# Editing a minibinder against 2-amino-4-hydroxy-6-hydroxymethyldihydropteridine pyrophosphokinase

The target is 2-amino-4-hydroxy-6-hydroxymethyldihydropteridine pyrophosphokinase.

Target sequence: MSLAWIGLGSNLDAPHSHVERALSELDQLPLTRRRRASSLYATRPVGPADQPDFINAVAQLETRLSPLALLDQLQALEQRHGRVRERRWGPRTLDLDLLLFDDRRLVTPRLTLPHPEMVKRAFVLVPLAEIAPALVLPDGRDVATLAAGLPDETPPTRVSPSMLPQSR

Starting binder: EDYLGYNFFEKFNDLEPSEISKKSAKFLLASGYKDLQYMRKEGMFKDNEAGYEKNKQIFIELAKEYLGDDAEEFLKENLQ

Modelled complex:
């Protein structure tokens, strides 16, 4: 079994509901179960200032899938949530990002691990530090240290505790 | 060897044939072979055709080991 970390985001069509449903659906993927989920956070979008705030979360999965096989499953979930891809920075029904997969480093056209932007994104680091305060990235950097060292900007705001049970 | 640090079939290192159903083994094998074909199509085995063929042979051997009597039909369906 491998540990995988998933970033979740939505800012369209009841984003709180999309993130909560996606958290539940992650537990139903083939040969996979969800072990942990962060609280939900409201965050300011990157890009056009006229789009709504995001609801973000992070989940920890335990899986027998390969990184690319897991990515296929995540993309299928996004499609079931009605993914809209007209703008790089526009509103999104659901985004699922594979952030980490054990301590692996991988570079392919479809997937880069660790996720190349995660260390700069409060909407990833804050929820990740909530559920994995001792997590160390493959390059040796502590997630909790990275989260604490983010610039003085408007941080993600916890909106509601997850109603989903944590994995046993 | 694992090209680009990617092990297409590593999950079988810790599983005996008795520890996984044929349905789940077929899923993992097909997924691993899809990954292998994808990486070859994207040029990741350029100047390393031996690495591609080694992984294809590992796929065939694992199918025979984990799928028993189902292996021949499974390989026909998945090998192009």
């Amino acid at each position: 079994m491998s540990l995988a970390w998933i970033g979740l985001g939505s800012n369209l069509d009841a984003p709180h509901s999309h993130v909560e449903r996606a958290l539940s659906e992650l537990d139903q993927l083939p040969l996979t179960r969800r072990r942990r989920a962060s609280s939900l956070y409201a965050t300011r979008p990157v890009g056009p200032a006229d789009q709504p705030d995001f609801i973000n979360a992070v989940a920890q999965l335990e899986t027998r899938l390969s990184p690319l096989a897991l990515l296929d499953q995540l993309q299928a979930l996004e499609q079931r949530h009605g993914r809209v891809r007209e703008r790089r920075w526009g509103p999104r029904t659901l985004d699922l990002d594979l952030l980490l997969f054990d301590d692996r480093r991988l570079v392919t056209p479809r997937l880069t691990l660790p996720h190349p932007e995660m260390v700069k994104r409060a909407f990833v680091l804050v929820p990740l530090a909530e559920i994995a305060p001792a997590l160390v990235l493959p390059d040796g950097r502590d997630v909790a240290t990275l989260a604490a060292g983010l610039p003085d900007e408007t941080p993600p705001t916890r909106v509601s505790p997850s109603m989903l049970p944590q994995s046993r | 060897e694992d090209y680009l640090g990617y092990n297409f079939f590593e999950k079988f290192n810790d599983l005996e044939p008795s520890e996984i159903s044929k349905k789940s083994a077929k899923f993992l094998l097909a997924s691993g072979y899809k990954d292998l074909q994808y990486m070859r199509k994207e040029g990741m085995f350029k100047d390393n055709e031996a690495g591609y063929e080694k992984n294809k042979q590992i796929f065939i051997e694992l199918a025979k080991e984990y799928l028993g009597d189902d292996a021949e039909e499974f390989l026909k369906e998945n090998l192009q």

All structures and binding outcomes here are computed predictions, and none has been measured.

## Variant 1: N7D/E10L

In the binder's N-terminal loop, N7 has no lasting contact with the target, while E10 forms a salt bridge with target R104. Changing them to aspartate and leucine gives a variant that scores above the start and becomes the parent for subsequent edits.

D7 only grazes R104, and L10 finds no regular partner. With the salt bridge gone, the contacts do not explain the gain.

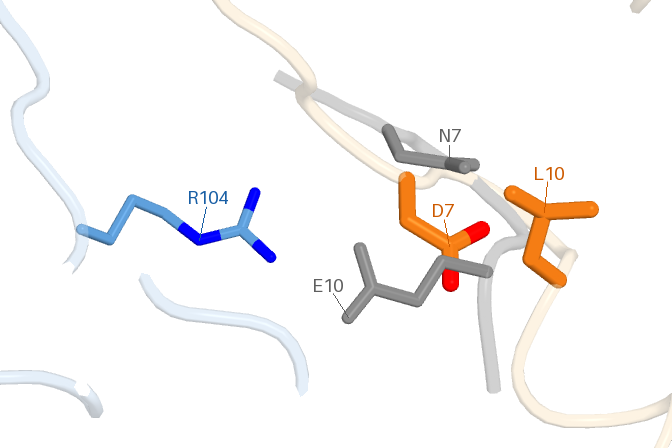
E10L and N7D near target R104, with old side chains gray, new ones orange and target residues blue. Each close-up shows one of several predicted models, with close polar atoms joined by dashes; the text follows the consensus of the predictions, so the two can differ.

## Variant 2: S24D/M39L

On the binder's first helix, S24 rests against target L31, and M39 brushes target L68 and T108. The pair of edits scores above the parent and is kept.

D24 still lies against L31, while L39 settles onto L68. Closer leucine-to-leucine packing may be the reason, though neither edit is tested alone.

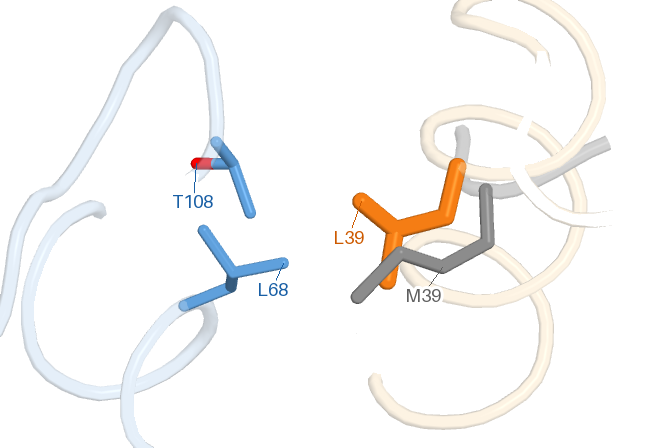
M39L beside target L68 and T108.

## Variant 3: L4E/E42D

Binder loop residue L4 makes no persistent contact, and E42, on the first helix, leans on target P109. This variant scores above the parent, so both edits carry forward.

D42 keeps the proline contact. E4 lies along target R105 and hydrogen-bonds to its backbone, while the backbone of binder G5 gains a hydrogen bond to target R104. A better-anchored loop plausibly helps.

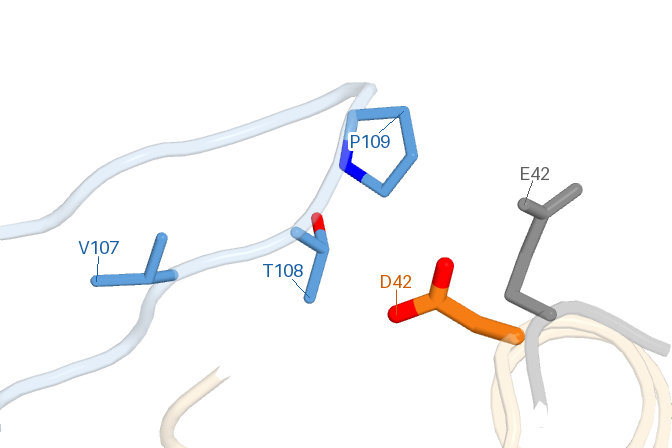
E42D with target V107, T108 and P109.

## Variant 4: G5Y/D35V

Binder G5 supplies that backbone bond to target R104. D35, on the first helix, hydrogen-bonds to target S66 and sits against L68. The result scores far below the parent and is dropped.

The binder can no longer be placed reliably, leaving no new contacts to read. Valine's side chain cannot hydrogen-bond to serine, and tyrosine may forbid a loop shape that glycine allows. Either could be responsible.

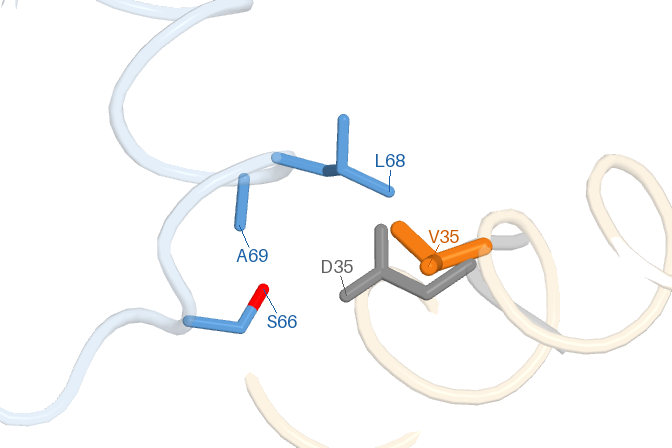
D35V laid onto the parent's pose, with target S66, L68 and A69.

## Variant 5: Y3W/F27P

The binder's loop residue Y3 contacts target T108, and its helical F27 covers target P30 and L65. With tryptophan and proline in their places, the design scores far below the parent, which stays.

No dependable binding arrangement emerges. Proline removes an aromatic contact and tends to break helices, making it the likelier culprit, although the bulkier tryptophan may contribute.

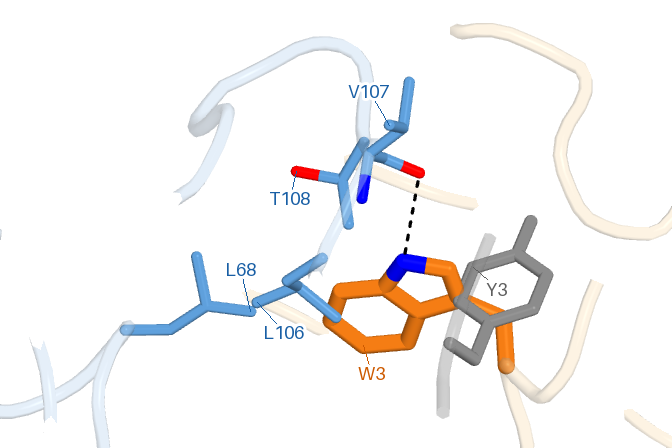
Y3W with target L68, L106, V107 and T108.

## Variant 6: K11Y/L15I/Y38D

In the binder's loop, K11 skims target R64, L65 and S66, and L15 rests on R64. On the first helix, Y38 lies against target L68, T108 and R110 and hydrogen-bonds to the R110 backbone. The combination scores far below the parent and is discarded.

Y11 gains packing against target M1, R64 and L65, plus hydrogen bonds to S2 and the T63 backbone. But I15 disengages, D38 hardly reaches R110, and binder D35 comes near the like-charged target D72. Binder D2, G5 and L28 also lose contacts. These losses apparently outweigh what Y11 adds.

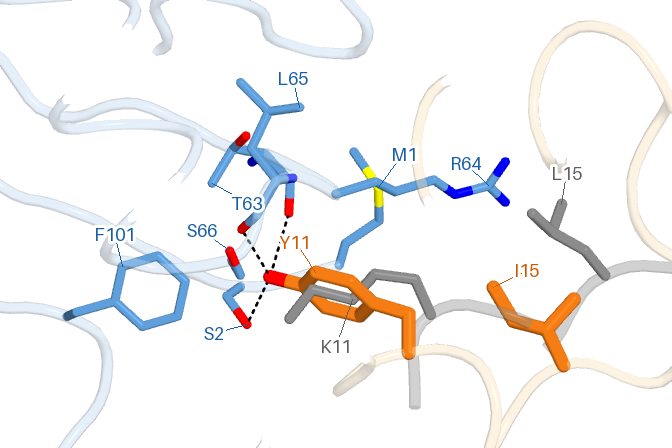
K11Y and L15I with target M1, S2, T63, R64, L65, S66 and F101.

## Variant 7: Y38Q/L39A

Binder Y38 and L39 both press on target L68, with the tyrosine extending to T108 and R110. Glutamine and alanine here score far below the parent, and neither is retained.

Neither new side chain holds a contact. Removing two large neighbours probably strips this helical turn of its hydrophobic grip.

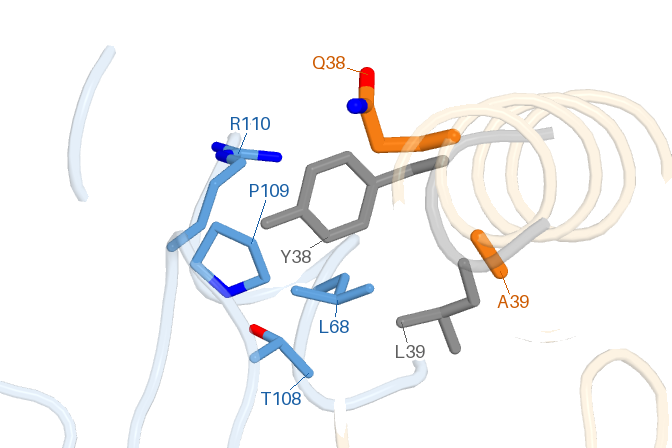
Y38Q and L39A opposite target L68, T108, P109 and R110.

## Variant 8: S31T/Y38E/L62F

Binder S31 just reaches target A69, Y38 spans target L68, T108 and R110, and L62, on the binder's second helix, has no regular target partner. The triple edit scores above the parent and replaces it.

T31 packs against A69, E38 lies along R110 and forms a salt bridge with it, and binder L39 picks up T108. F62 remains unengaged. Glutamate has the charge that glutamine lacks and more reach than aspartate, which may explain why it suits position 38, though each came with different companion edits.

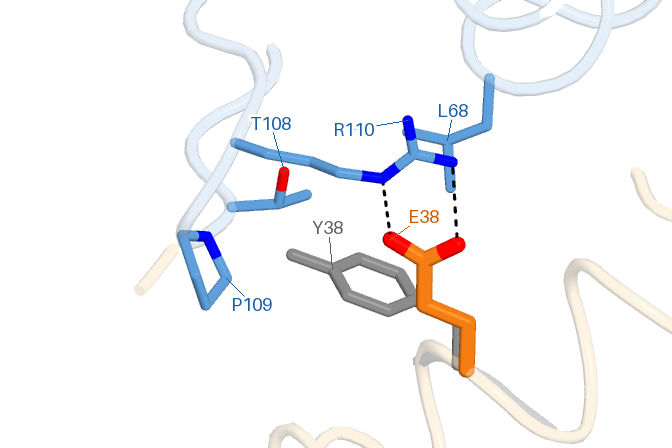
Y38E with target L68, T108, P109 and R110.

## Variant 9: D2M/Y6M

Binder D2 touches target V107 and pairs with it backbone to backbone. Y6 nestles among target S66, P67, L68 and L106, hydrogen-bonding to S66 and the L68 backbone. The double methionine variant scores far below the parent and is set aside.

M2 merely brushes L106, and M6 keeps no stable contact. Binder Y3 and G5 lose their holds too, although D14 gains a salt bridge to target R64. The likeliest cost is the tyrosine, whose ring and hydroxyl methionine cannot imitate.

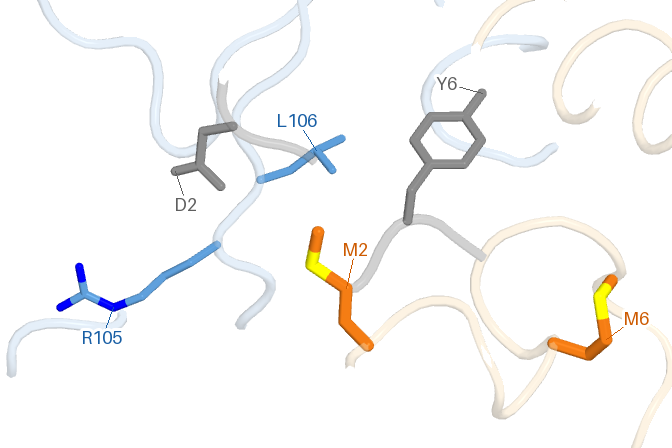
Y6M and D2M near target R105 and L106, with the old binder laid onto the new pose.

## Variant 10: D24G/D35A/D42G

Along the binder's first helix, D24 meets target L31, D35 engages target S66 and L68, and D42 meets target P109. Trimming all three yields a design that scores far below the parent, so the aspartates stay.

The prediction gives no trustworthy placement. Alanine cannot make the side-chain bond to S66, and the glycines may loosen the helix.

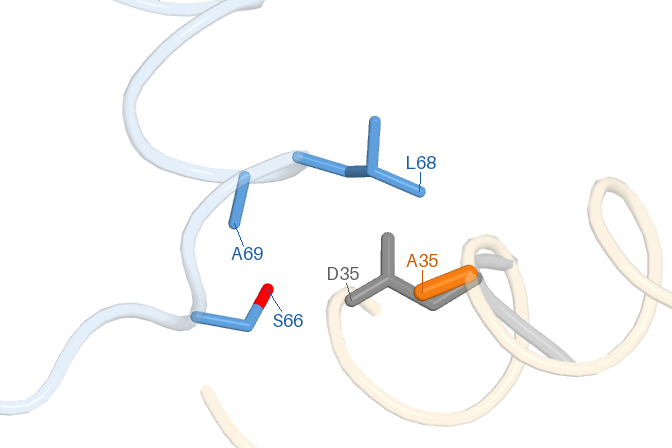
D35A laid onto the parent's pose, near target S66, L68 and A69.

## Variant 11: Y3R/L39Q

Binder Y3 and L39 share target T108, and L39 also contacts target L68. Their polar replacements score far below the parent and go no further.

Q39 retains only L68, and R3 has no settled partner. Binder L28 gains target L65, but D2 and G5 lose their backbone bonds. Target D72 loses its salt bridge with binder K34 and has the negative binder D35 close by. Poorer packing around T108 may let the wider interface slip.

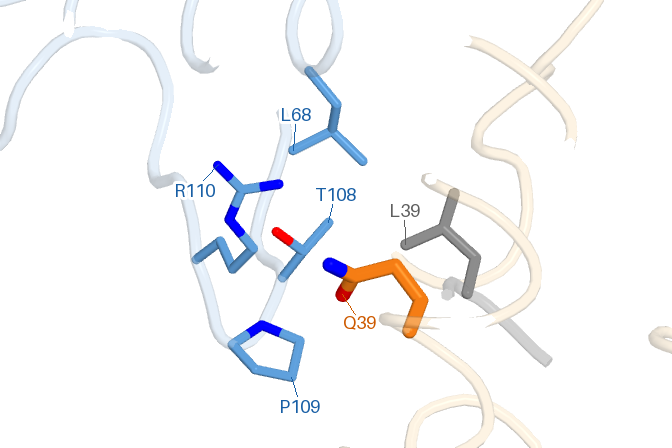
L39Q with target L68, T108, P109 and R110.

## Variant 12: Y3I/E4Q/D35L

In the parent, binder Y3 rests on target T108, E4 now only grazes target R105, and D35 holds target S66 and L68. This set scores far below the parent and is not adopted.

The binder docks differently, with I3 and Q4 disengaged and L35 against target D72 and Q75. Losing the S66 hydrogen bond may free the helix to move, though the loop edits could matter too.

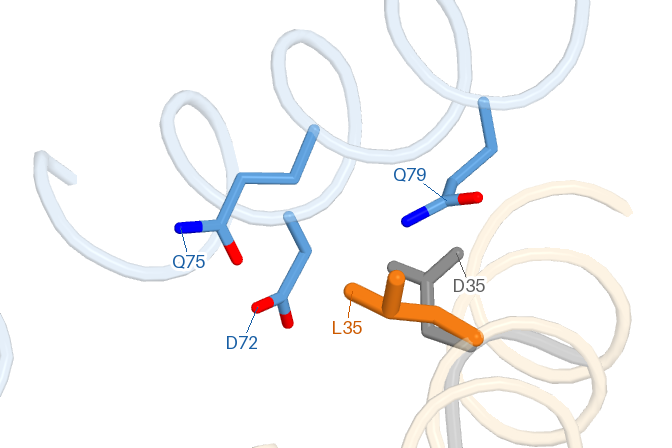
D35L near target D72, Q75 and Q79, with the old binder laid onto the new pose.

## Variant 13: E1L/D2Y/D35Q

Binder E1 lightly touches target V107, T108 and P109, D2 pairs with the V107 backbone, and D35 bonds to target S66 beside L68. The variant scores far below the parent, which is unchanged.

Again the binder shifts. L1 and Y2 make no lasting contacts, while Q35 lies against target D72 and Q75 and hydrogen-bonds to the latter. Polarity alone seems insufficient at position 35, with the caveat that D35 is never edited by itself.

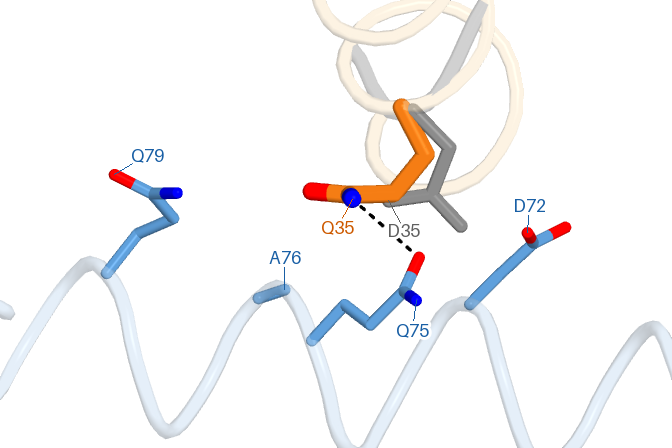
D35Q near target D72, Q75, A76 and Q79, with the old binder laid onto the new pose.

## Variant 14: K11P/G32I/G51N

Binder K11 makes only glancing contact with target R64. G32 and G51, on the first and second helices, have no consistent target contact. Together these edits score above the parent and are kept.

The backbones of binder P11 and N13 now hydrogen-bond to R64, and L10 reaches target F101, while D2 and Y3 release target V107 and T108. I32 and N51 remain unengaged. Proline may preshape the loop, and replacing helical glycines may steady the fold.

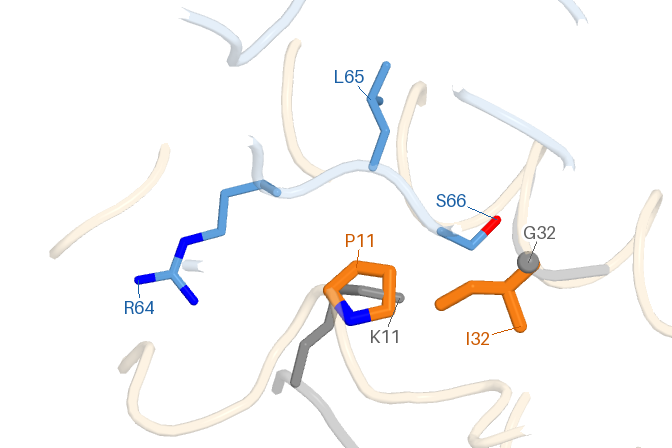
K11P and G32I with target R64, L65 and S66.

## Variant 15: L10F/L15Y/F27Q

Binder L10 sits against target F101 and R104, L15 against target R64, and F27 against target P30 and L65. The edited design scores far below the parent and is rejected.

Its position on the target is too uncertain to interpret. Larger rings may crowd the loop, and glutamine, like proline earlier, removes the aromatic surface at position 27.

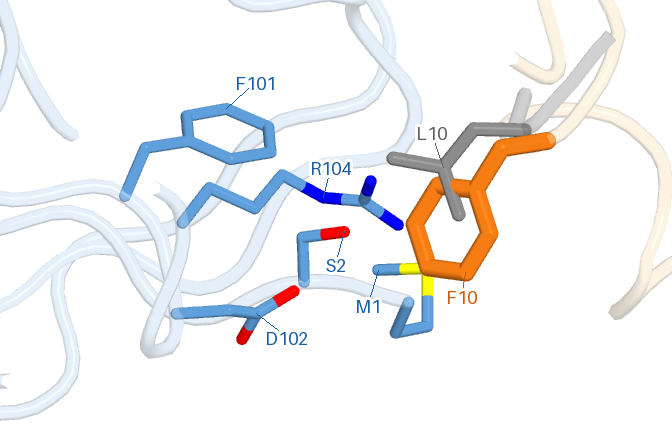
L10F laid onto the parent's pose, with target M1, S2, F101, D102 and R104.

## The final design and what the target favors

The best design is variant 14, which scores far above the start and has a confidently predicted interface. It carries L4E/N7D/E10L/K11P/S24D/S31T/G32I/Y38E/M39L/E42D/G51N/L62F.

Final binder: EDYEGYDFFLPFNDLEPSEISKKDAKFLLATIYKDLQELRKDGMFKDNEANYEKNKQIFIEFAKEYLGDDAEEFLKENLQ

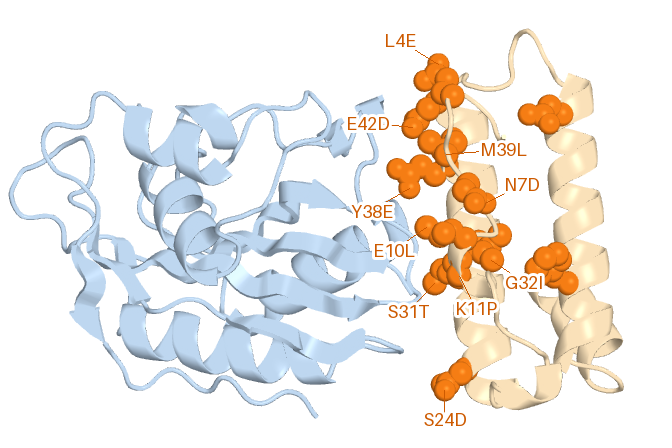
The final complex, with the target pale blue, the binder pale orange and side chains that differ from the start as orange spheres.

Because the edits come in groups, preferences at single positions are inferences. At the centre, the predictions favor binder Y6 and D35, both hydrogen-bonding to target S66 and packing against L68. Around them, they favor hydrophobic binder side chains: F27 on target P30 and L65, L28 on target L31 and R64, and L39 on target L68 and T108, with the small T31 against target A69.

At the edges, they favor complementary charges, binder K34 for target D72 and binder E38 for target R110, and they accept aspartate at binder positions 24 and 42. In the loop, the preferred arrangement has L10 on target F101 and R104, with L15 and the backbones of P11 and N13 holding target R64.

The predictions argue against replacing Y6, F27 or D35, putting a small or polar residue at position 39, or introducing proline or glycine along the first helix's binding face. At position 38, they discourage giving up the ring without a side chain long and acidic enough to pair with target R110.